An asparagine on a helix of our target, a nuclear transport factor 2 family protein, makes a good landmark: several residues of one antibody loop gather around it. Our binder is an antibody Fv, with chains VH and VL. All the structures and binding effects described here are computed predictions, and none is a laboratory measurement.

Here is the target: MDDIQKLVAIEEISNLKARYVRYADAKKWSELAKLFTTEATFEVYDEKDNLLVSMKGQQEIQHAINDNVGAAQPIHHIFSREFDFTSSTTAEAVWSMEDNIMFPEGSEFSSIRGYGHYHDTYEKVDGKWFIQSLKITRVKMEFIK

And here is the starting design: VH: QVQLQESGPGLVKPSETLSLTCTVSGFLGSYHSLHWVRQAPGKGLEWLGVIDVRRETYYNTPFTSRLTISVDTSKNQFSLKLSSVTAADTAVYYCARVTVFLKVHWGQGTLVTVSS VL: EIVLTQSPDFQSVTPKEKVTITCRASQSVSNKLHWYQQKPDQSPKLLIKHASMLASGIPSRFSGSGSGTDFTLTINSLEAEDAATYYCQQSDDYPLTFGQGTKLEIK

Predicted complex (target, then binder):
Amino acid sequence: MDDIQKLVAIEEISNLKARYVRYADAKKWSELAKLFTTEATFEVYDEKDNLLVSMKGQQEIQHAINDNVGAAQPIHHIFSREFDFTSSTTAEAVWSMEDNIMFPEGSEFSSIRGYGHYHDTYEKVDGKWFIQSLKITRVKMEFIK
Amino acid sequence: QVQLQESGPGLVKPSETLSLTCTVSGFLGSYHSLHWVRQAPGKGLEWLGVIDVRRETYYNTPFTSRLTISVDTSKNQFSLKLSSVTAADTAVYYCARVTVFLKVHWGQGTLVTVSS
Amino acid sequence: EIVLTQSPDFQSVTPKEKVTITCRASQSVSNKLHWYQQKPDQSPKLLIKHASMLASGIPSRFSGSGSGTDFTLTINSLEAEDAATYYCQQSDDYPLTFGQGTKLEIK
């Protein structure tokens, strides 16, 4: 890829990731799932590197995230990112991120906050970028009563 | 739609280890506590233990020396092992998944008979 | 260990009547008392959470009240499908415990 193609791809993938967090915060799980490839993977680790969540494919991603979040209100923020293009149609990125899942009154916690990174891979299919894999690692988790 | 299904041997010999697996269709989530509950024939519900949302384990007092609950997130499964069983351990065993906002999904239950 | 004592153990009830089941805790559980329904050969089903909050999909004829040590489940117009065993359960302290159960039959 030439430099202009890389810059355009970075902007397109950055918009894709912005839609991901906006759809997650709006709890638009059907729209969120369509941002992934059909065989995409989604993994979440805790601060001790234990695997907490493992999902495969759009249908599982849509239904499992909906079930996990439930009546809670998620808020996601993404920050700095680093890109590596592994081909003209494949890319990797690491995003700095935090999330806050706010639970309704009467829940075990009022919120659960996570601080860490997205480790994403992307694939361009028919001229359009999709998330091929999404992995969340945690630096810190806070369980707030 | 989340579904839980218990699996394992329906018959266990006295003094052996009872081993059950709960498979969660679709998803085993990070905001879920994972419980085992049993019910002896014609009796009430008895809570056995939990792996909570922090993945800390807690067992009911009579079972602390015999019970192990574990989770395998990559398989969407969690398991129960109860050692040194007797006829008193004959029961229907239920797995259950509880969310932070107190939504509960139960397995269908599986009868385990302890008999020689 | 928190002991939950239900009353009555058994009740035979005419359809359309009001039914009251009580649960007494051996110590305060604040509002961390839940009610389950279990029909023969079925898994338990959550009816009421936190003493008085109706669980999703549960008919409005079910209600719960109380706090601390004394709790009540009410069915405000019994239907034939409500024939079941009812359990209270506390989540205030480990070990989690259930009441002994109350069996309802329809006359």

Numbering runs sequentially along each chain and follows no antibody scheme. Our asparagine is target N68, met by VH F27, S30 and Y31 in CDR-H1. Nearby, CDR-H3 lies against target F103 and the loop that follows it. We compare each mutant with the working design, meaning the best one so far.

## Mutant 1: VH R54L, V100H and F101V

We begin with three changes together. In CDR-H2, VH R54 rests on target F143. In CDR-H3, V100 touches target F103, E108 and F109 and pairs backbones with E108, while VH F101 covers target V69, G70, F103 and P104.

The combination is predicted to diminish binding. No reliable pose emerges, and we cannot single out the change responsible.

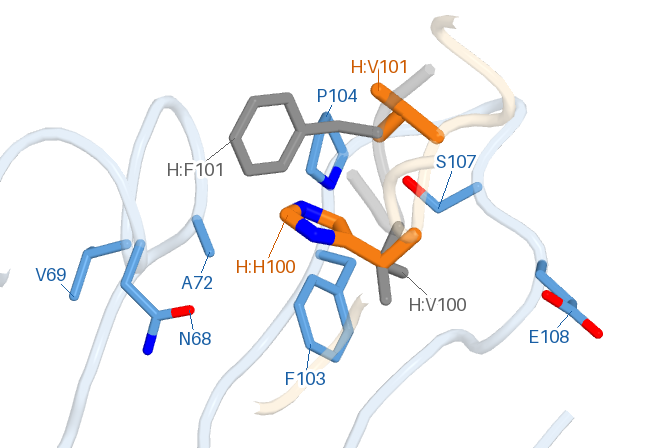
VH V100H and F101V near target F103, P104 and E108, with old side chains in gray, new ones in orange and target residues in blue. The close-ups each come from a single predicted structure, whose polar contacts are dashed; the text follows the consensus of the predictions, so the two can differ.

## Mutant 2: VH F27D, S30T and Y31R

Now CDR-H1. VH F27 lies against target V53, M55, A64 and N68. VH S30 touches target L52, VH Y31 meets target N68, I101, F103 and I112, and both form backbone hydrogen bonds to N68.

Predicted binding diminishes sharply, and the pose is uncertain. Putting charges against greasy surfaces is a plausible cause, though no change is isolated here.

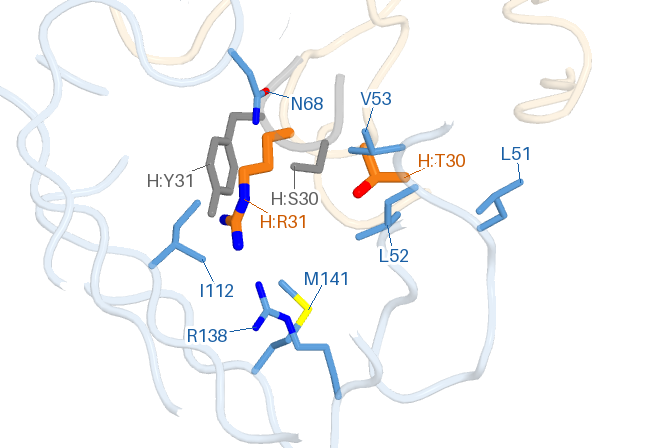
VH Y31R and S30T, overlaid on the earlier pose, near target L52, N68, I112 and R138.

## Mutant 3: VH Y31A

Take VH Y31 alone. Alanine removes the ring that meets target I101, F103 and I112.

This is predicted to diminish binding greatly. We have no dependable pose to inspect, but a methyl group probably cannot cover that hydrophobic patch.

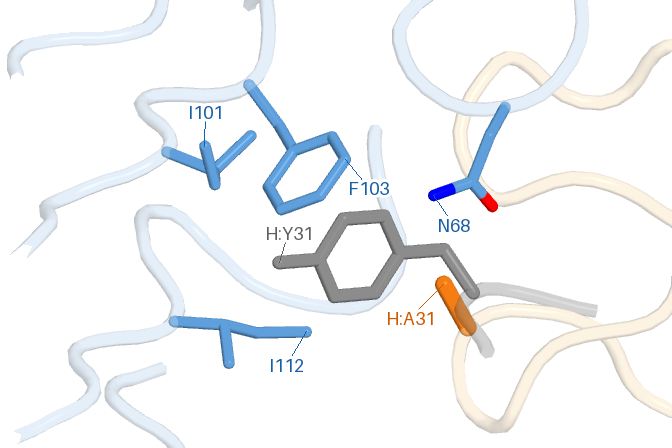
VH Y31A, overlaid on the earlier pose, beside target N68, I101, F103 and I112.

## Mutant 4: VH Y31D

Next, aspartate replaces the same tyrosine, facing target I101, F103 and I112.

Modelled binding falls steeply, and the antibody cannot be placed with confidence. A short, charged side chain would likely give up water here and get little in return. We still hold the starting design.

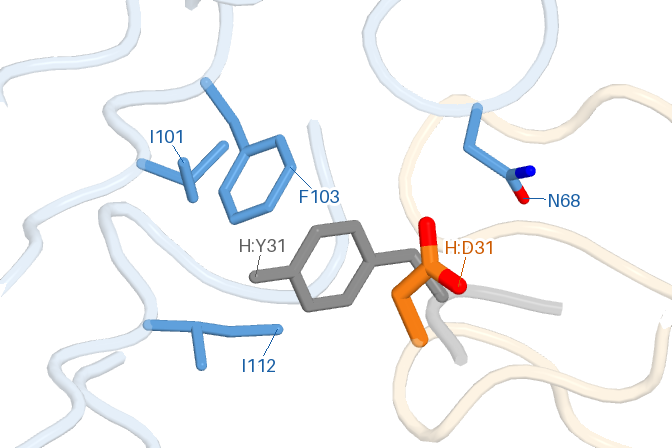
VH Y31D with target N68, I101, F103 and I112.

## Mutant 5: VH S30A

Next door, VH S30 touches target L52 and makes its backbone hydrogen bond to N68. Alanine takes away its hydroxyl.

The change is predicted to boost binding, and this becomes our working design. A30 keeps the contact with target L52, although the hydrogen bond is absent from this model. A nonpolar side chain may sit more comfortably beside leucine, but the contacts do not settle it.

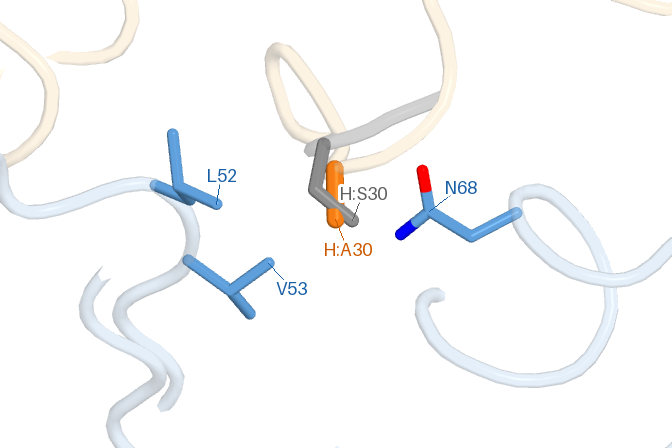
VH S30A beside target L52, V53 and N68.

## Mutant 6: VH F101E

Back in CDR-H3, glutamate replaces the ring lying across target V69, G70, F103 and P104.

The prediction is a large boost in binding, so we carry it forward. VH E101 touches target G70, A71 and P104 and hydrogen bonds to the backbone of A71 and A72. The likely lesson is that this target loop offers polar backbone groups that a phenylalanine side chain cannot satisfy.

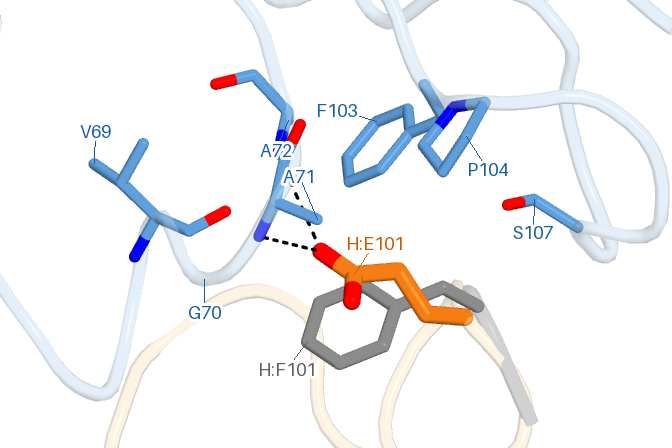
VH F101E among target G70, A71, A72, F103 and P104.

## Mutant 7: VH V98G

VH V98, also in CDR-H3, has no lasting contact with the target. Glycine removes its side chain.

Binding is predicted to diminish severely. VH H32 now touches target N68, but VH V100 loses target F103 and F109, along with its backbone bond to E108. This suggests that valine braces the loop and holds V100 in position, so the valine stays.

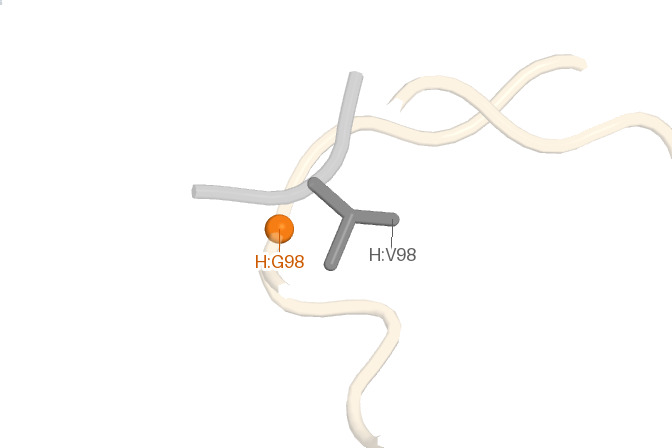
VH V98G, with no target residue near enough to draw.

## Mutant 8: VH Y31M

In the working design, VH Y31 leans on target I101 and I112. What about methionine?

Predicted binding is about level, and we keep tyrosine. M31 still reaches target I112. Alanine and aspartate were tried in an earlier background, but the comparison suggests that hydrophobic bulk matters more here than the ring itself.

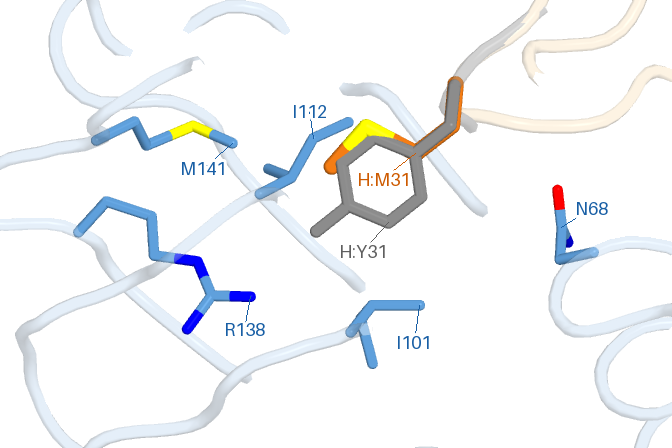
VH Y31M near target I101, I112, R138 and M141.

## Mutant 9: VL K32E

In CDR-L1, VL K32 sits near another positive charge, target K145. Glutamate reverses the sign.

The change is predicted to leave binding much as it was, and is not kept. The like-charge pairing disappears, but E32 finds no stable partner. Perhaps water already screens the repulsion.

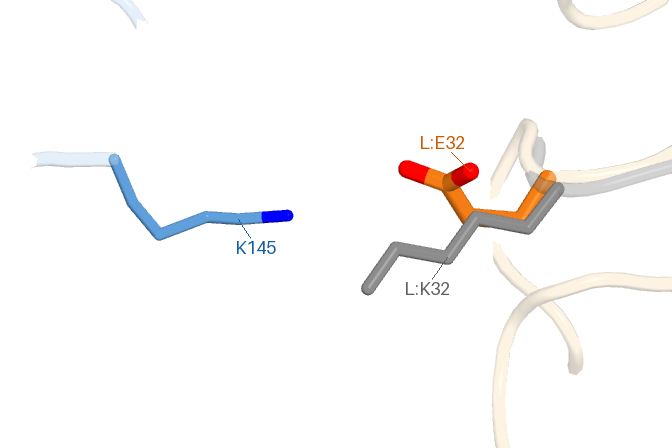
VL K32E and target K145.

## Mutant 10: VL A55V

Valine adds bulk at VL A55, a CDR-L2 residue with no regular target contact.

Computed binding hardly moves, so the working design stands. Valine does not engage the target either, which may be why.

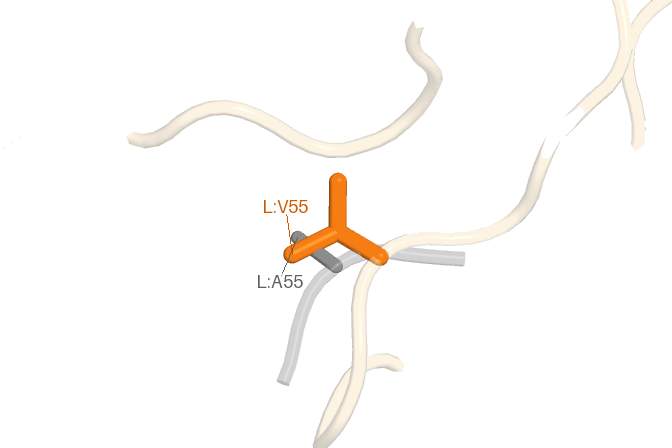
VL A55V, with no target residue within drawing range.

## Mutant 11: VH T57I

In CDR-H2, isoleucine replaces the polar VH T57, which has no consistent hold on the target.

We see essentially the same predicted binding and retain threonine. The added hydrophobic surface apparently has nothing on the target to cover.

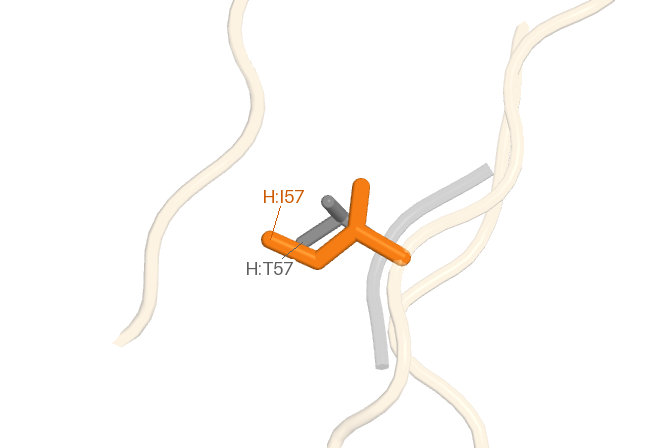
VH T57I, with no target residue close enough to show.

## Mutant 12: VH G29D

VH G29 in CDR-H1 only grazes target L52, V53 and N68. Aspartate gives it a charged side chain.

Modelled binding holds about steady, and glycine stays. D29 settles against target N68, but VH F27 loses target V53 and N68, and VH R97 loses its salt bridge to target D67. The gain and losses may offset each other.

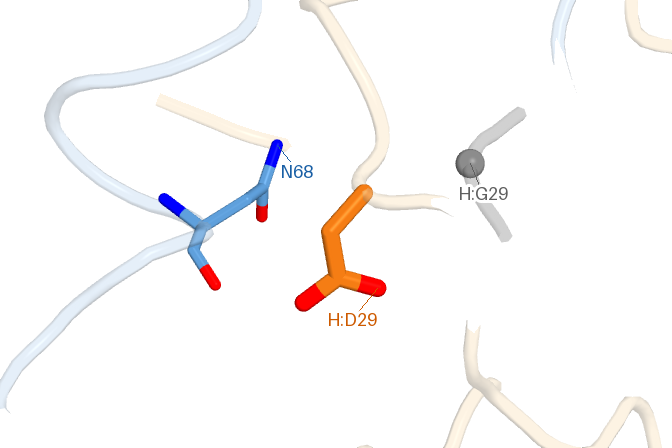
VH G29D beside target N68.

## Mutant 13: VH G29Y

Now put tyrosine in place of that glycine, at the fringe of target L52, V53 and N68.

The predicted effect is neutral, and we move on without it. Even this large ring only brushes the same residues, so it probably buries little new surface.

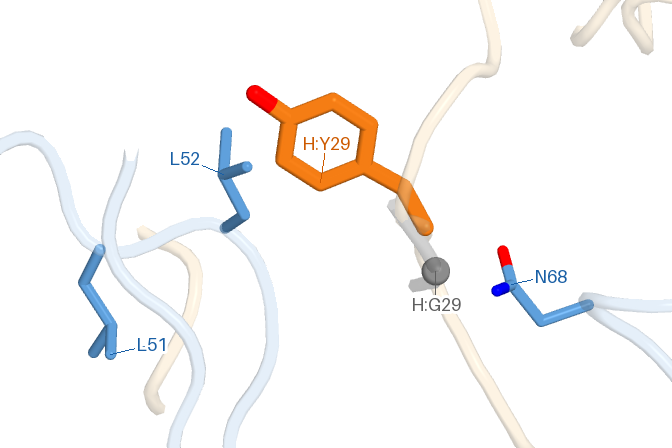
VH G29Y near target L51, L52 and N68.

## Mutant 14: VH E101Q

VH E101 hydrogen bonds to the backbone of target A71 and A72. Glutamine has a similar shape without the charge.

Binding is predicted to stay about the same, and glutamate remains. Q101 bonds to the backbone of target V69 and A71 and touches F103 and P104. We can infer that hydrogen bonding counts for more here than charge.

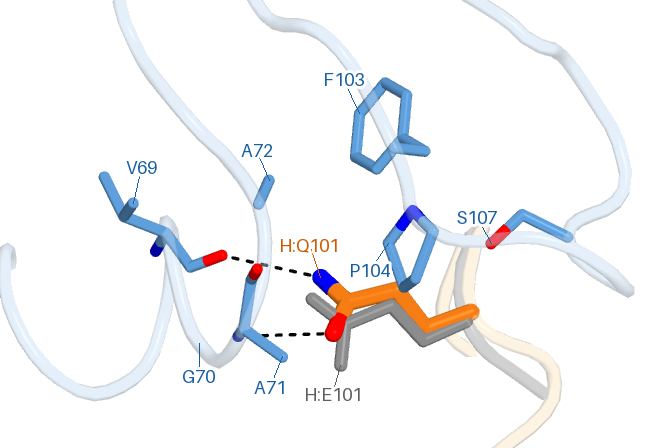
VH E101Q among target V69, A71, A72, F103 and P104.

## Mutant 15: VH H32V and Y58K, VL A55V

VH H32 in CDR-H1 lightly touches target D67 and N68. Neither VH Y58 in CDR-H2 nor VL A55 has a persistent target contact.

Together, the changes are predicted to boost binding, and all three enter the working design. None of the new residues steadily touches the target, so contacts do not explain the gain. VL A55V was neutral alone, which points toward the VH changes or a joint effect.

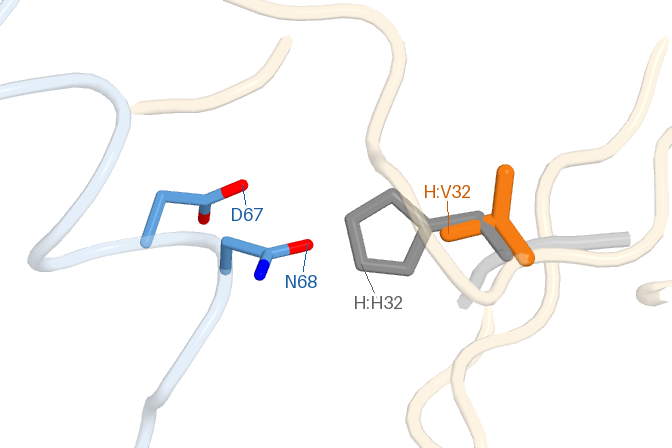
VH H32V near target D67 and N68.

## Mutant 16: VH V100I

VH V100 nestles against target F103 and F109 and shares a backbone hydrogen bond with E108. Isoleucine adds a carbon.

There is no clear shift in predicted binding, so we keep valine. I100 preserves those contacts and reaches target I112. Elsewhere, VH R54 gains a salt bridge to target E47, while VH V53 loses target F109. The interface seems to rearrange without net benefit.

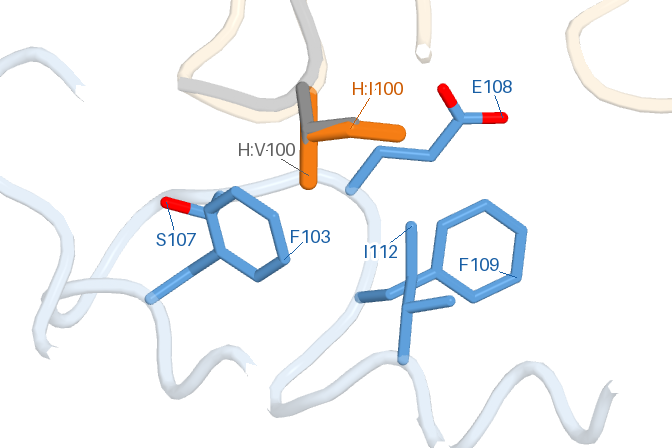
VH V100I with target F103, E108, F109 and I112.

## Mutant 17: VH A30I

In the current model, VH A30 makes a backbone hydrogen bond to target N68. Isoleucine gives it a larger, branched side chain.

Expected binding is little changed, and alanine stays. I30 keeps the bond and lies against target L52, V53 and N68. There appears to be room for more bulk, but no reward for it.

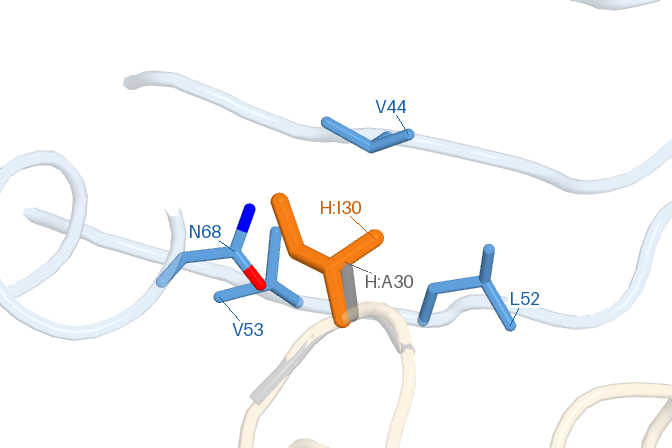
VH A30I beside target V44, L52, V53 and N68.

## What this target wants

Mutant 15 is the best design overall. It carries VH S30A, H32V, Y58K and F101E with VL A55V. Its predicted binding is far better than at the start, and its interface is modelled with confidence.

Here is its sequence: VH: QVQLQESGPGLVKPSETLSLTCTVSGFLGAYVSLHWVRQAPGKGLEWLGVIDVRRETKYNTPFTSRLTISVDTSKNQFSLKLSSVTAADTAVYYCARVTVELKVHWGQGTLVTVSS VL: EIVLTQSPDFQSVTPKEKVTITCRASQSVSNKLHWYQQKPDQSPKLLIKHASMLVSGIPSRFSGSGSGTDFTLTINSLEAEDAATYYCQQSDDYPLTFGQGTKLEIK

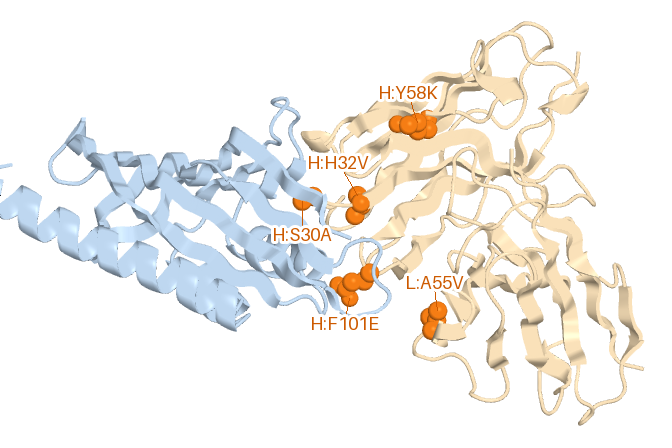
The final complex, with the target in pale blue, the binder in pale orange and side chains that differ from the start as orange spheres.

So what should we take away? The predictions favor a large hydrophobic side chain, tyrosine or methionine, at VH 31 against the patch around target I112. They favor valine or isoleucine at VH 100, on target F103 and F109 with a backbone bond to E108. At VH 101, they prefer glutamate or glutamine, reaching the target backbone around A71. At VH 30, alanine is enough.

Around these, the final model places VH F27 on target V53, M55, A64 and N68, and VH T73 along target L51 to V53. VH R97 and E56 form salt bridges with target D67 and K48, respectively. None of these binder residues was changed alone, so their individual worth is unknown.

The predictions argue against a tiny or charged residue at VH 31, a return to phenylalanine at VH 101, and glycine at VH 98, where a side chain with no steady target contact appears to hold the binding loop in shape.